The surface covered by this nanobody is mostly helical, a patch on a GrdX family protein from Aminobacterium sp. MB27-C1 where hydrophobic side chains lie among charged ones, with a loop alongside. All structures and binding effects described here were computed, and none was measured.

Target sequence: MGRKLLVTNNKTLCKRVKNVECVEGSSFDVLVVARDYIHQGWVLLSHPLYGNLRPYQHPFRSLLLEAPSENSVRQVDTYSLELIENALSIYRSCGERILKVSSLSEEMIDDFSFLDKELIKESLNKYSMFFSAGDEQR

Starting binder sequence: QVQLVETGGGLVQPGGSLRLSCTASGFTFSGLGLTWYRQAPGKQRELVAVISGSGSLTNYTDSVRGRFTISRDNTKNMVYLQMNSLKPEDTAVYYCNVEARNSWGQGTQVTVSS

A model of the two together, with the target as the first chain:
């Protein structure tokens, strides 16, 4: 079983999750970073389009990935690649309508961050990805 | 002491409706996000519906989307789950949860059978 990594632009998750890649930018940028990991042999453990949310409805994406084996040349997981390319295609078609954190009030940022966390929370719990109380990284 | 109580469960025929309520003692829901979960026998607990702290954002698991509606009434300190077009696969114990308070209710049983 390979190492787990969360790729996200949700700052709330960045502070609460072990092994996180914190992406500064839009949800589209998160998808691009995740795709780069997939080309390095990482496998998606979560669907990139969770919550049935369009790019203009949600400023955050949080994707859980599993590392390839340390041994031998790694092939790209074709299912992961299909999922991420479909998500990128949807986001590209949305263009400048992609919802950005910079357009939101602090209250809305909090609301969206909570929603995103709740939508992926059980996936993160499955792999024990949250810090417990008092186990925060410094 | 912080407690959550779910009410409104019961036995209903397929196609029927129920409204679940979540109430709190020891704190108010205003500004706090809340999630309804359910757990059927032999299955993992799953998210059903979520409402943000402001109440402006909601989301649902795909199997209930279009049939269930989460809402809040801050004047009554209540959060609701309206369940329409109920199916046998909706049979479960339903729980409300407020993560900001690390609080869960005891659950309310919903049973959908003819």
């Amino acid at each position: 079983m390979g190492r787990k990594l969360l790729v996200t632009n949700n700052k709330t998750l960045c502070k609460r999750v072990k092994n996180v890649e914190c992406v500064e930018g839009s949800s589209f940028d998160v998808l691009v970073v995740a795709r780069d990991y997939i080309h390095q042999g990482w496998v998606l453990l979560s669907h990139p389009l969770y919550g049935n949310l369009r790019p203009y409805q949600h400023p955050f994406r949080s994707l859980l990935l599993e590392a390839p084996s340390e041994n031998s040349v790694r092939q790209v997981d074709t299912y992961s690649l299909e999922l991420i390319e479909n998500a990128l295609s949807i986001y590209r078609s949305c263009g400048e309508r992609i919802l950005k954190v910079s357009s939101l009030s602090e209250e809305m940022i909090d609301d969206f961050s909570f929603l995103d966390k709740e939508l992926i929370k059980e996936s993160l719990n499955k792999y024990s990805m949250f810090f417990s109380a008092g186990d925060e990284q410094r | 002491q912080v407690q959550l109580v779910e009410t409104g469960g019961g036995l209903v025929q397929p196609g029927g409706s129920l409204r679940l309520s979540c109430t709190a003692s020891g704190f108010t829901f205003s500004g706090l996000g809340l999630t309804w979960y359910r757990q059927a026998p032999g299955k993992q607990r799953e998210l059903v519906a979520v409402i943000s702290g402001s109440g402006s954002l909601t989301n649902y698991t795909d199997s209930v989307r279009g049939r269930f509606t989460i809402s809040r009434d801050n004047t009554k300190n209540m959060v609701y789950l309206q369940m329409n077009s109920l199916k046998p696969e909706d049979t479960a114990v339903y729980y409300c949860n407020v993560e900001a308070r690390n609080s869960w209710g005891q659950g309310t049983q919903v049973t959908v059978s003819s």

Numbering runs sequentially along each chain, without an antibody scheme. In the starting model, the binder's second complementarity-determining region (CDR2) gathered Ser52, Ser54, Ser56 and Leu57 around target Asp111. Binder Val50 lay against target Phe114, Leu115 and Glu118, while binder Asn59 reached the target loop at Gly51. Binder Thr35 and Tyr37 hydrogen-bonded to target Glu118. This design was the first running best, and each variant was built on the running best of the moment.

## Variant 1: Gly33Ser/Leu57Phe

The binder bearing Gly33Ser/Leu57Phe was predicted to stick to the target far worse than the running best. Binder Gly33, in CDR1, had only grazed target Phe114, and binder Leu57 had rested on target Asp111 and Phe112. Both substitutions added bulk, so crowding was plausible, but the variant could not be placed reliably enough to check.

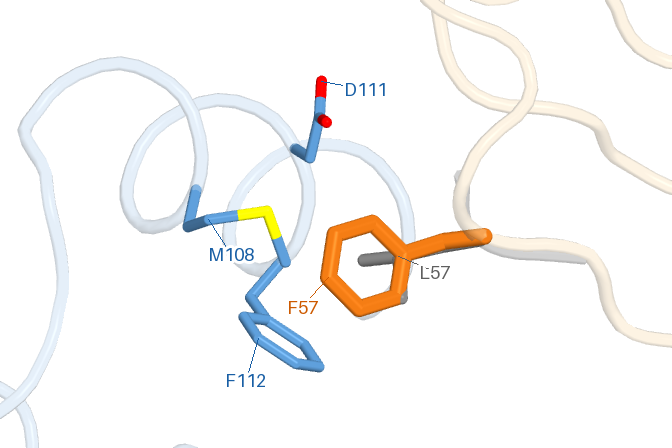
Leu57Phe is overlaid on the earlier pose, with the old side chain in gray, the new one in orange, and target Met108, Asp111 and Phe112 in blue. Dashes in these pictures mark polar contacts in a single prediction; only those that persist from model to model count as bonds in the text.

## Variant 2: Leu57Tyr/Asn59His

Against the running best, Leu57Tyr/Asn59His lost on predicted binding. In CDR2, the tyrosine kept leucine's contacts with target Asp111 and Phe112. The histidine touched target Gly51, Leu115 and Leu119 but lacked asparagine's hydrogen bond to the Gly51 backbone, and binder Ser56 lost its bond to target Asp111. The added packing apparently did not repay the missing hydrogen bonds.

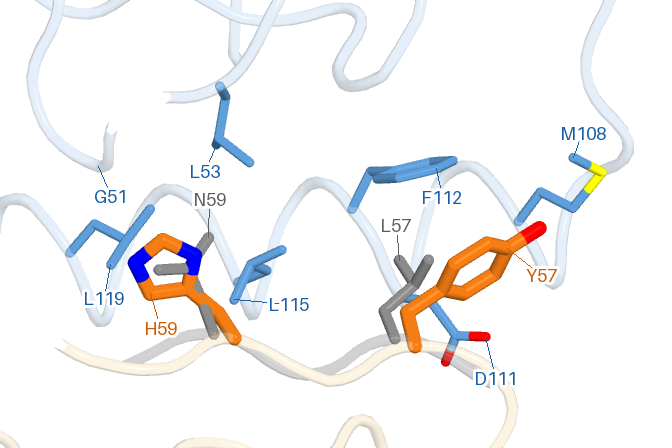
Leu57Tyr/Asn59His is shown with target residues including Gly51, Asp111, Phe112 and Leu119.

## Variant 3: Ser52Phe/Gly53Asn

With Ser52Phe/Gly53Asn, computed binding came out much weaker than for the running best. Binder Ser52 had sat against target Asp111, with binder Gly53 just brushing it. No dependable pose emerged for the variant. An aromatic ring is a poor partner for a carboxylate, and this part of CDR2 may have had little room for either larger residue.

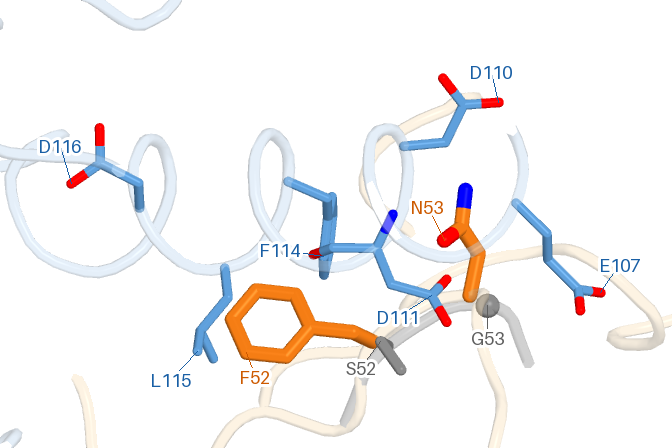
Ser52Phe/Gly53Asn is laid onto the earlier pose near target Glu107, Asp110, Asp111 and Phe114.

## Variant 4: Ser54Asn/Leu57Ile

The binder bearing Ser54Asn/Leu57Ile was expected to hold the target far less well than the running best. Binder Ser54 had touched target Glu107 and hydrogen-bonded to target Asp111 through its backbone and hydroxyl. The longer asparagine may have spoiled that geometry, or isoleucine may have fitted less well at position 57. The modelled placement was too uncertain to decide.

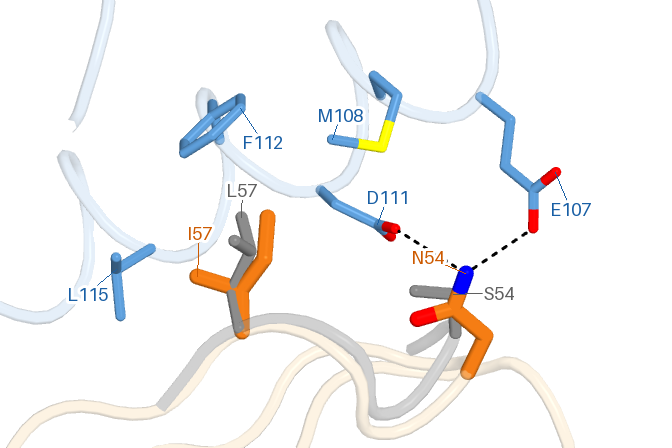
Ser54Asn/Leu57Ile appears with target Glu107, Met108, Asp111, Phe112 and Leu115.

## Variant 5: Val50Leu/Gly53Thr

Against the running best, Val50Leu/Gly53Thr lost heavily on predicted binding. The leucine still met target Phe114, Leu115 and Glu118, and the threonine formed hydrogen bonds to target Asp111. Elsewhere in CDR2, however, Ser56 let go of that aspartate, and Asn59 lost its bond to target Gly51 and its contact with target Leu119. The larger residues seem to have gained locally at their neighbours' expense.

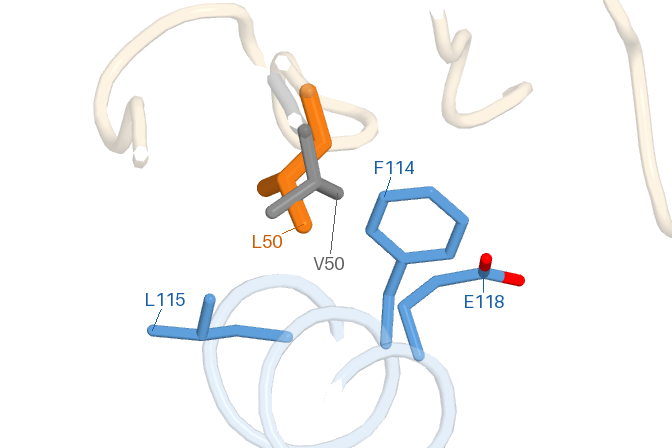
Val50Leu is shown beside target Phe114, Leu115 and Glu118.

## Variant 6: Glu99Gln/Ala100Gly

With Glu99Gln/Ala100Gly, predicted binding came out stronger than for the running best. Binder Glu99, in CDR3, had formed salt bridges with target Arg16, Lys117 and Lys121, but it also lay near the like charge of target Glu118. The neutral glutamine instead leaned on target Phe114 and hydrogen-bonded to the backbone of target Arg138. Where binder Ala100 had made no lasting contact, glycine formed a backbone-to-backbone hydrogen bond with target Gln137.

Relief of repulsion and glycine's backbone freedom may each have helped, though their effects were not separated. Both substitutions were carried forward in the new running best.

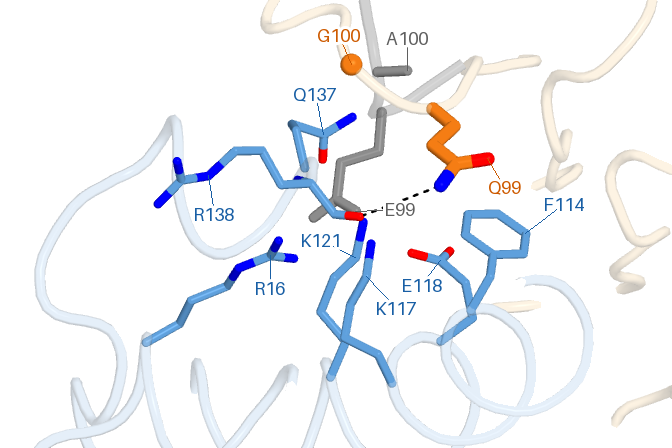
Glu99Gln/Ala100Gly is shown with target Arg16, Phe114, Lys117, Glu118, Lys121, Gln137 and Arg138.

## Variant 7: Leu34Ala/Ser52Gln

The binder bearing Leu34Ala/Ser52Gln was predicted to stick far worse than the running best. CDR1 position 34 only skimmed target Phe114, before and after. The glutamine reached target Phe112 as well as Asp111, but the binder shifted, its Leu57 left that aspartate, and its Gln99 and Gly100 lost their bonds to target Arg138 and Gln137. The longer side chain may have displaced the binder, or the alanine may have loosened its core, into which this position usually points.

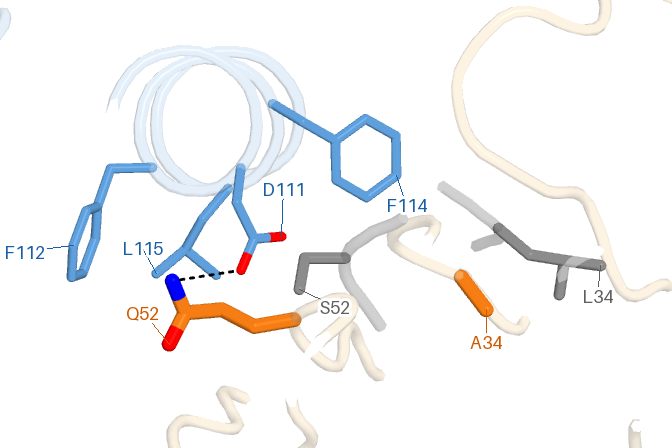
Leu34Ala/Ser52Gln appears with target Asp111, Phe112, Phe114 and Leu115.

## Variant 8: Gly33Trp/Asn59Gln

Against the running best, Gly33Trp/Asn59Gln lost by a wide margin on computed binding. The model offered no trustworthy pose. Tryptophan may have been too large for the space between CDR1 and target Phe114, while glutamine's extra methylene could have moved the binder's amide out of line with the backbone of target Gly51.

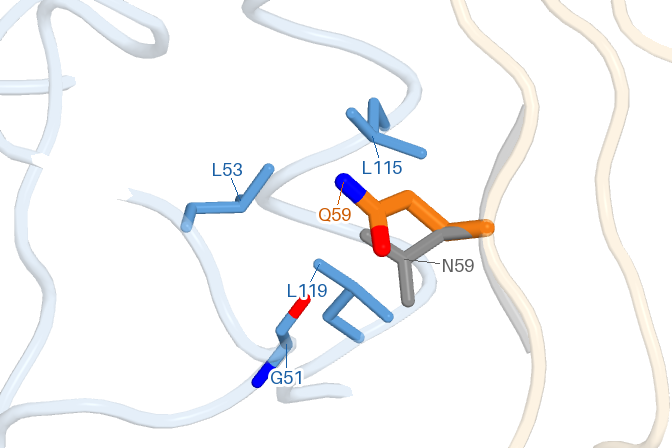
Asn59Gln is overlaid on the earlier pose with target Gly51, Leu53, Leu115 and Leu119.

## Variant 9: Asn59Leu/Gln99Trp

With Asn59Leu/Gln99Trp, modelled binding came out far weaker than for the running best. The leucine, whose side chain cannot hydrogen-bond, left target Gly51 for Phe112. The tryptophan spread over target Phe114, Leu115 and Glu118, without glutamine's bond to Arg138.

The whole binder moved, gaining a backbone hydrogen bond from its Tyr60 to target Gln57 and a salt bridge from its Asp62 to target Arg54. In exchange, binder Thr35 and Tyr37 lost their bonds to target Glu118, and Tyr37 also parted from target Lys121. Those polar anchors were probably worth more than the new contacts.

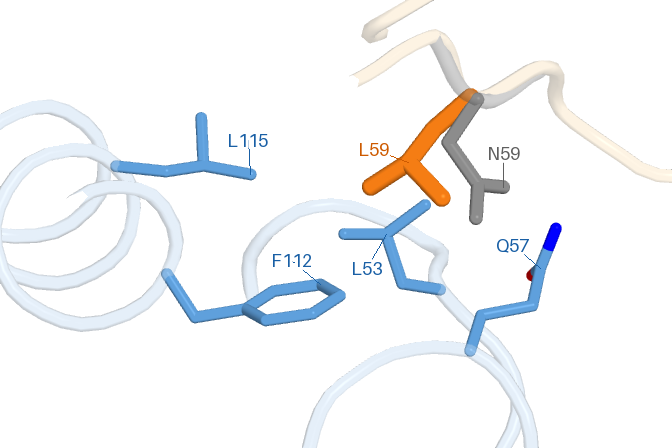
Asn59Leu is shown with the old binder laid onto the new pose, near target Leu53, Gln57, Phe112 and Leu115.

## Variant 10: Leu57Trp/Asn59Leu

The binder bearing Leu57Trp/Asn59Leu was expected to stick much worse than the running best. By this stage binder Leu57 nestled among target Met108, Asp111, Phe112 and Leu115. Tryptophan may have overfilled that site, while leucine at 59 removed the amide that bonded to target Gly51. Without a reliable pose, neither explanation could be confirmed.

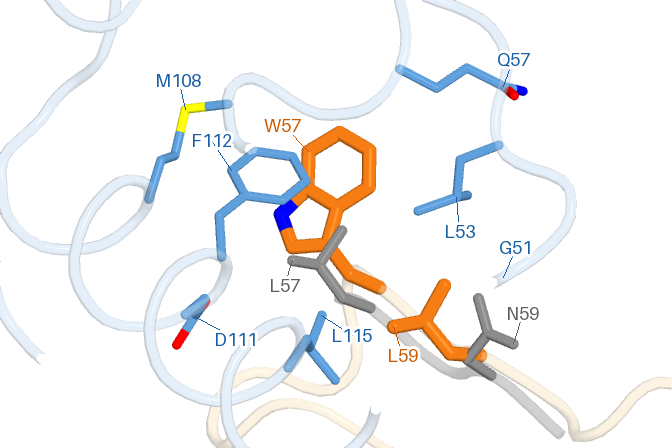
Leu57Trp/Asn59Leu appears with target residues including Gly51, Met108, Phe112 and Leu115.

## Variant 11: Ser52His/Arg101Asn

Against the running best, Ser52His/Arg101Asn lost badly on predicted binding, and its placement was uncertain. Binder Arg101, in CDR3, had bonded to target Gln137 through its backbone, which asparagine could in principle also do. Suspicion therefore fell more on the bulky histidine beside target Asp111, in keeping with the earlier enlargements of binder Ser52.

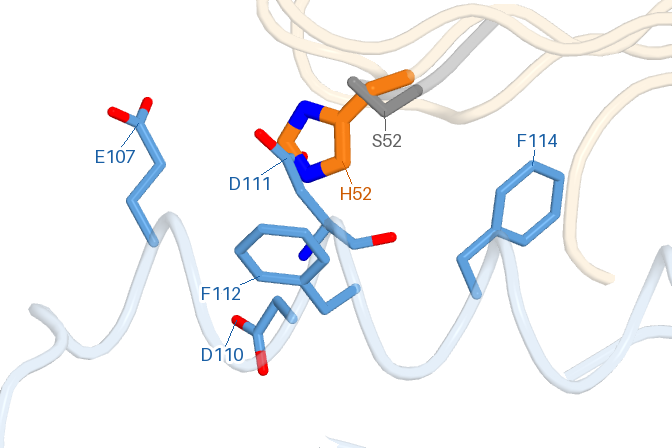
Ser52His is laid onto the earlier pose with target Glu107, Asp110, Asp111, Phe112 and Phe114.

## Variant 12: Leu57Thr/Asn59Gln

With Leu57Thr/Asn59Gln, computed binding came out much weaker than for the running best. The smaller, more polar threonine kept contact with target Phe112 and Leu115 but no longer reached Met108 or Asp111. The glutamine lay against target Leu53 and Leu119 without bonding to Gly51. Keeping the amide while changing its reach was apparently not enough.

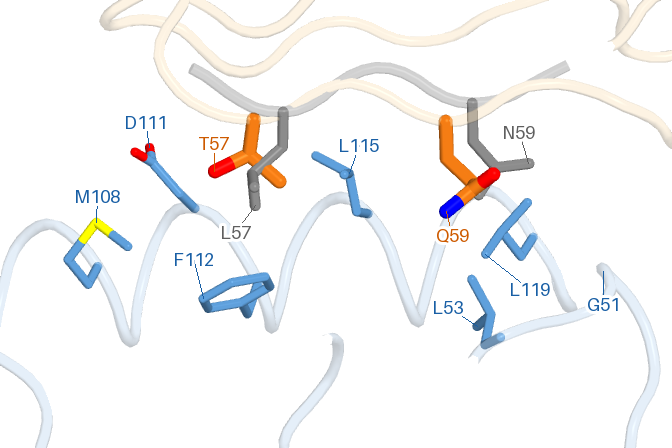
Leu57Thr/Asn59Gln is shown with target Gly51, Leu53, Met108, Asp111, Phe112, Leu115 and Leu119.

## Variant 13: Gly33Glu/Gly100Ala

The binder bearing Gly33Glu/Gly100Ala was predicted to hold the target far less well than the running best, and it found no convincing pose. Glutamate brought bulk and negative charge near target Phe114, on a helix face already carrying Asp111 and Glu118, which may have repelled it. Restoring alanine at binder position 100 may also have disturbed the backbone bond to target Gln137.

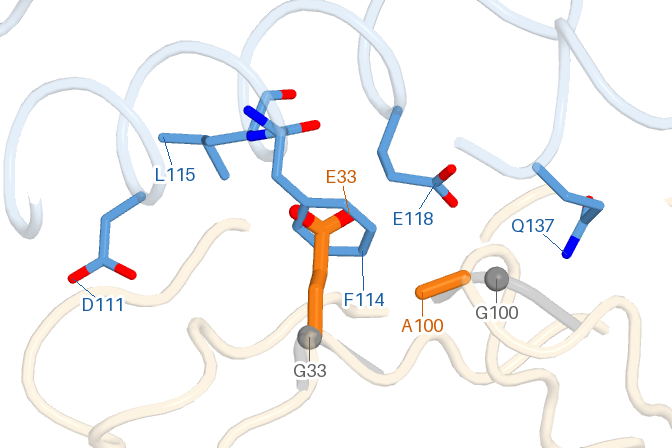
Gly33Glu/Gly100Ala is overlaid on the earlier pose with target Asp111, Phe114, Leu115, Glu118 and Gln137.

## Variant 14: Leu32Lys/Arg101Val

Against the running best, Leu32Lys/Arg101Val won on predicted binding. Neither leucine nor lysine at CDR1 position 32 touched the target consistently, and the valine in CDR3 kept arginine's backbone hydrogen bond to target Gln137. The contacts did not explain the gain. Both substitutions were carried forward, making this the running best.

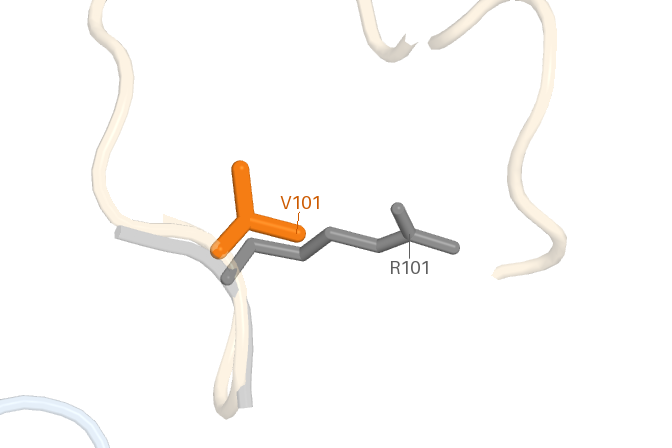
Arg101Val is shown with no target residue near enough to be drawn.

## Variant 15: Leu57Ile/Asn59Ser

With Leu57Ile/Asn59Ser, modelled binding came out weaker than for the running best. The isoleucine met the same target residues as leucine had. The short serine touched target Leu115 but gave up the hydrogen bond to Gly51 and the contact with Leu119, making it the likelier cause, although it was not tested alone.

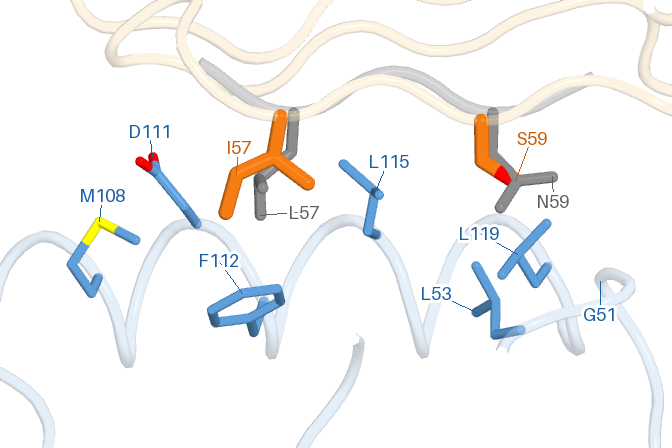
Leu57Ile/Asn59Ser appears with target residues including Gly51, Met108, Phe112, Leu115 and Leu119.

## Variant 16: Val98Ser/Asn102Val

The binder bearing Val98Ser/Asn102Val was predicted to stick about as well as the running best. In CDR3, position 98 remained at the fringe of target Gln137, while valine at 102 turned glancing contacts into firmer packing against target Ala133 and Gln137. Binder Ser52 gained a hydrogen bond to target Asp111, and binder Asn97 lost its bond to target Gln137. The changes seemed to cancel, and the substitutions were not kept.

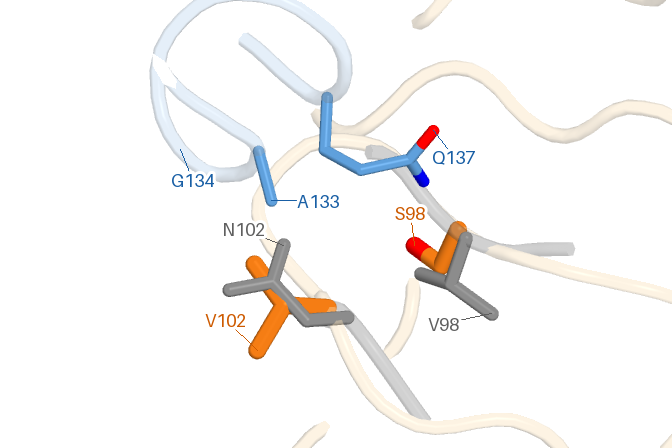
Val98Ser/Asn102Val is shown with target Ala133, Gly134 and Gln137.

## The resulting design

The best design overall was variant 14, which carried Leu32Lys/Glu99Gln/Ala100Gly/Arg101Val relative to the start. Its predicted binding was far better than that of the starting design, and its interface was modelled with confidence.

Final binder sequence: QVQLVETGGGLVQPGGSLRLSCTASGFTFSGKGLTWYRQAPGKQRELVAVISGSGSLTNYTDSVRGRFTISRDNTKNMVYLQMNSLKPEDTAVYYCNVQGVNSWGQGTQVTVSS

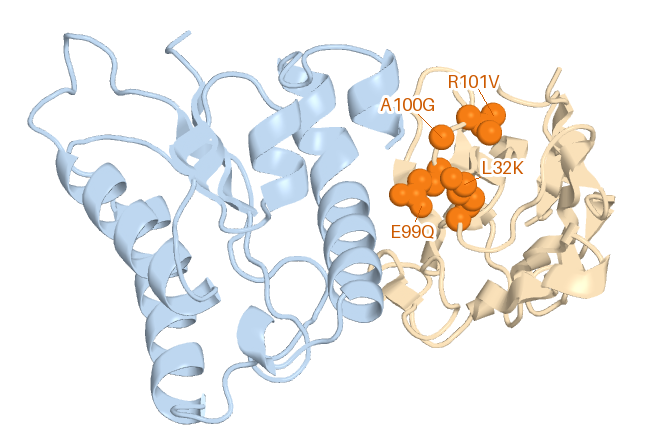
The whole final complex is shown with the target in pale blue, the binder in pale orange, and side chains that differ from the start as orange spheres.

## What the predictions favored

Because substitutions always came in pairs, preferences at single positions remain inferences. Around target Asp111, the predictions favored small binder residues, with Ser52 close against it and Gly53, Ser54 and Ser56 supplying hydrogen bonds. On the hydrophobic patch of target Met108, Phe112, Phe114 and Leu115, they favored the moderate aliphatic side chains of binder Val50 and Leu57. Binder Asn59 offered an amide of suitable length for the backbone of target Gly51. Binder Thr35 and Tyr37, never varied, supplied hydroxyls to target Glu118.

In CDR3, the predictions favored neutral, polar Gln99 with flexible Gly100, engaging target Phe114, Gln137 and Arg138. Binder Lys32 and Val101 were favored together, for no evident structural reason. The changes to avoid were adding a side chain at binder position 33 or 53, enlarging 52 or 54, placing aromatic rings at 57 or 99, and replacing Asn59, since every variant that did so was predicted to bind worse.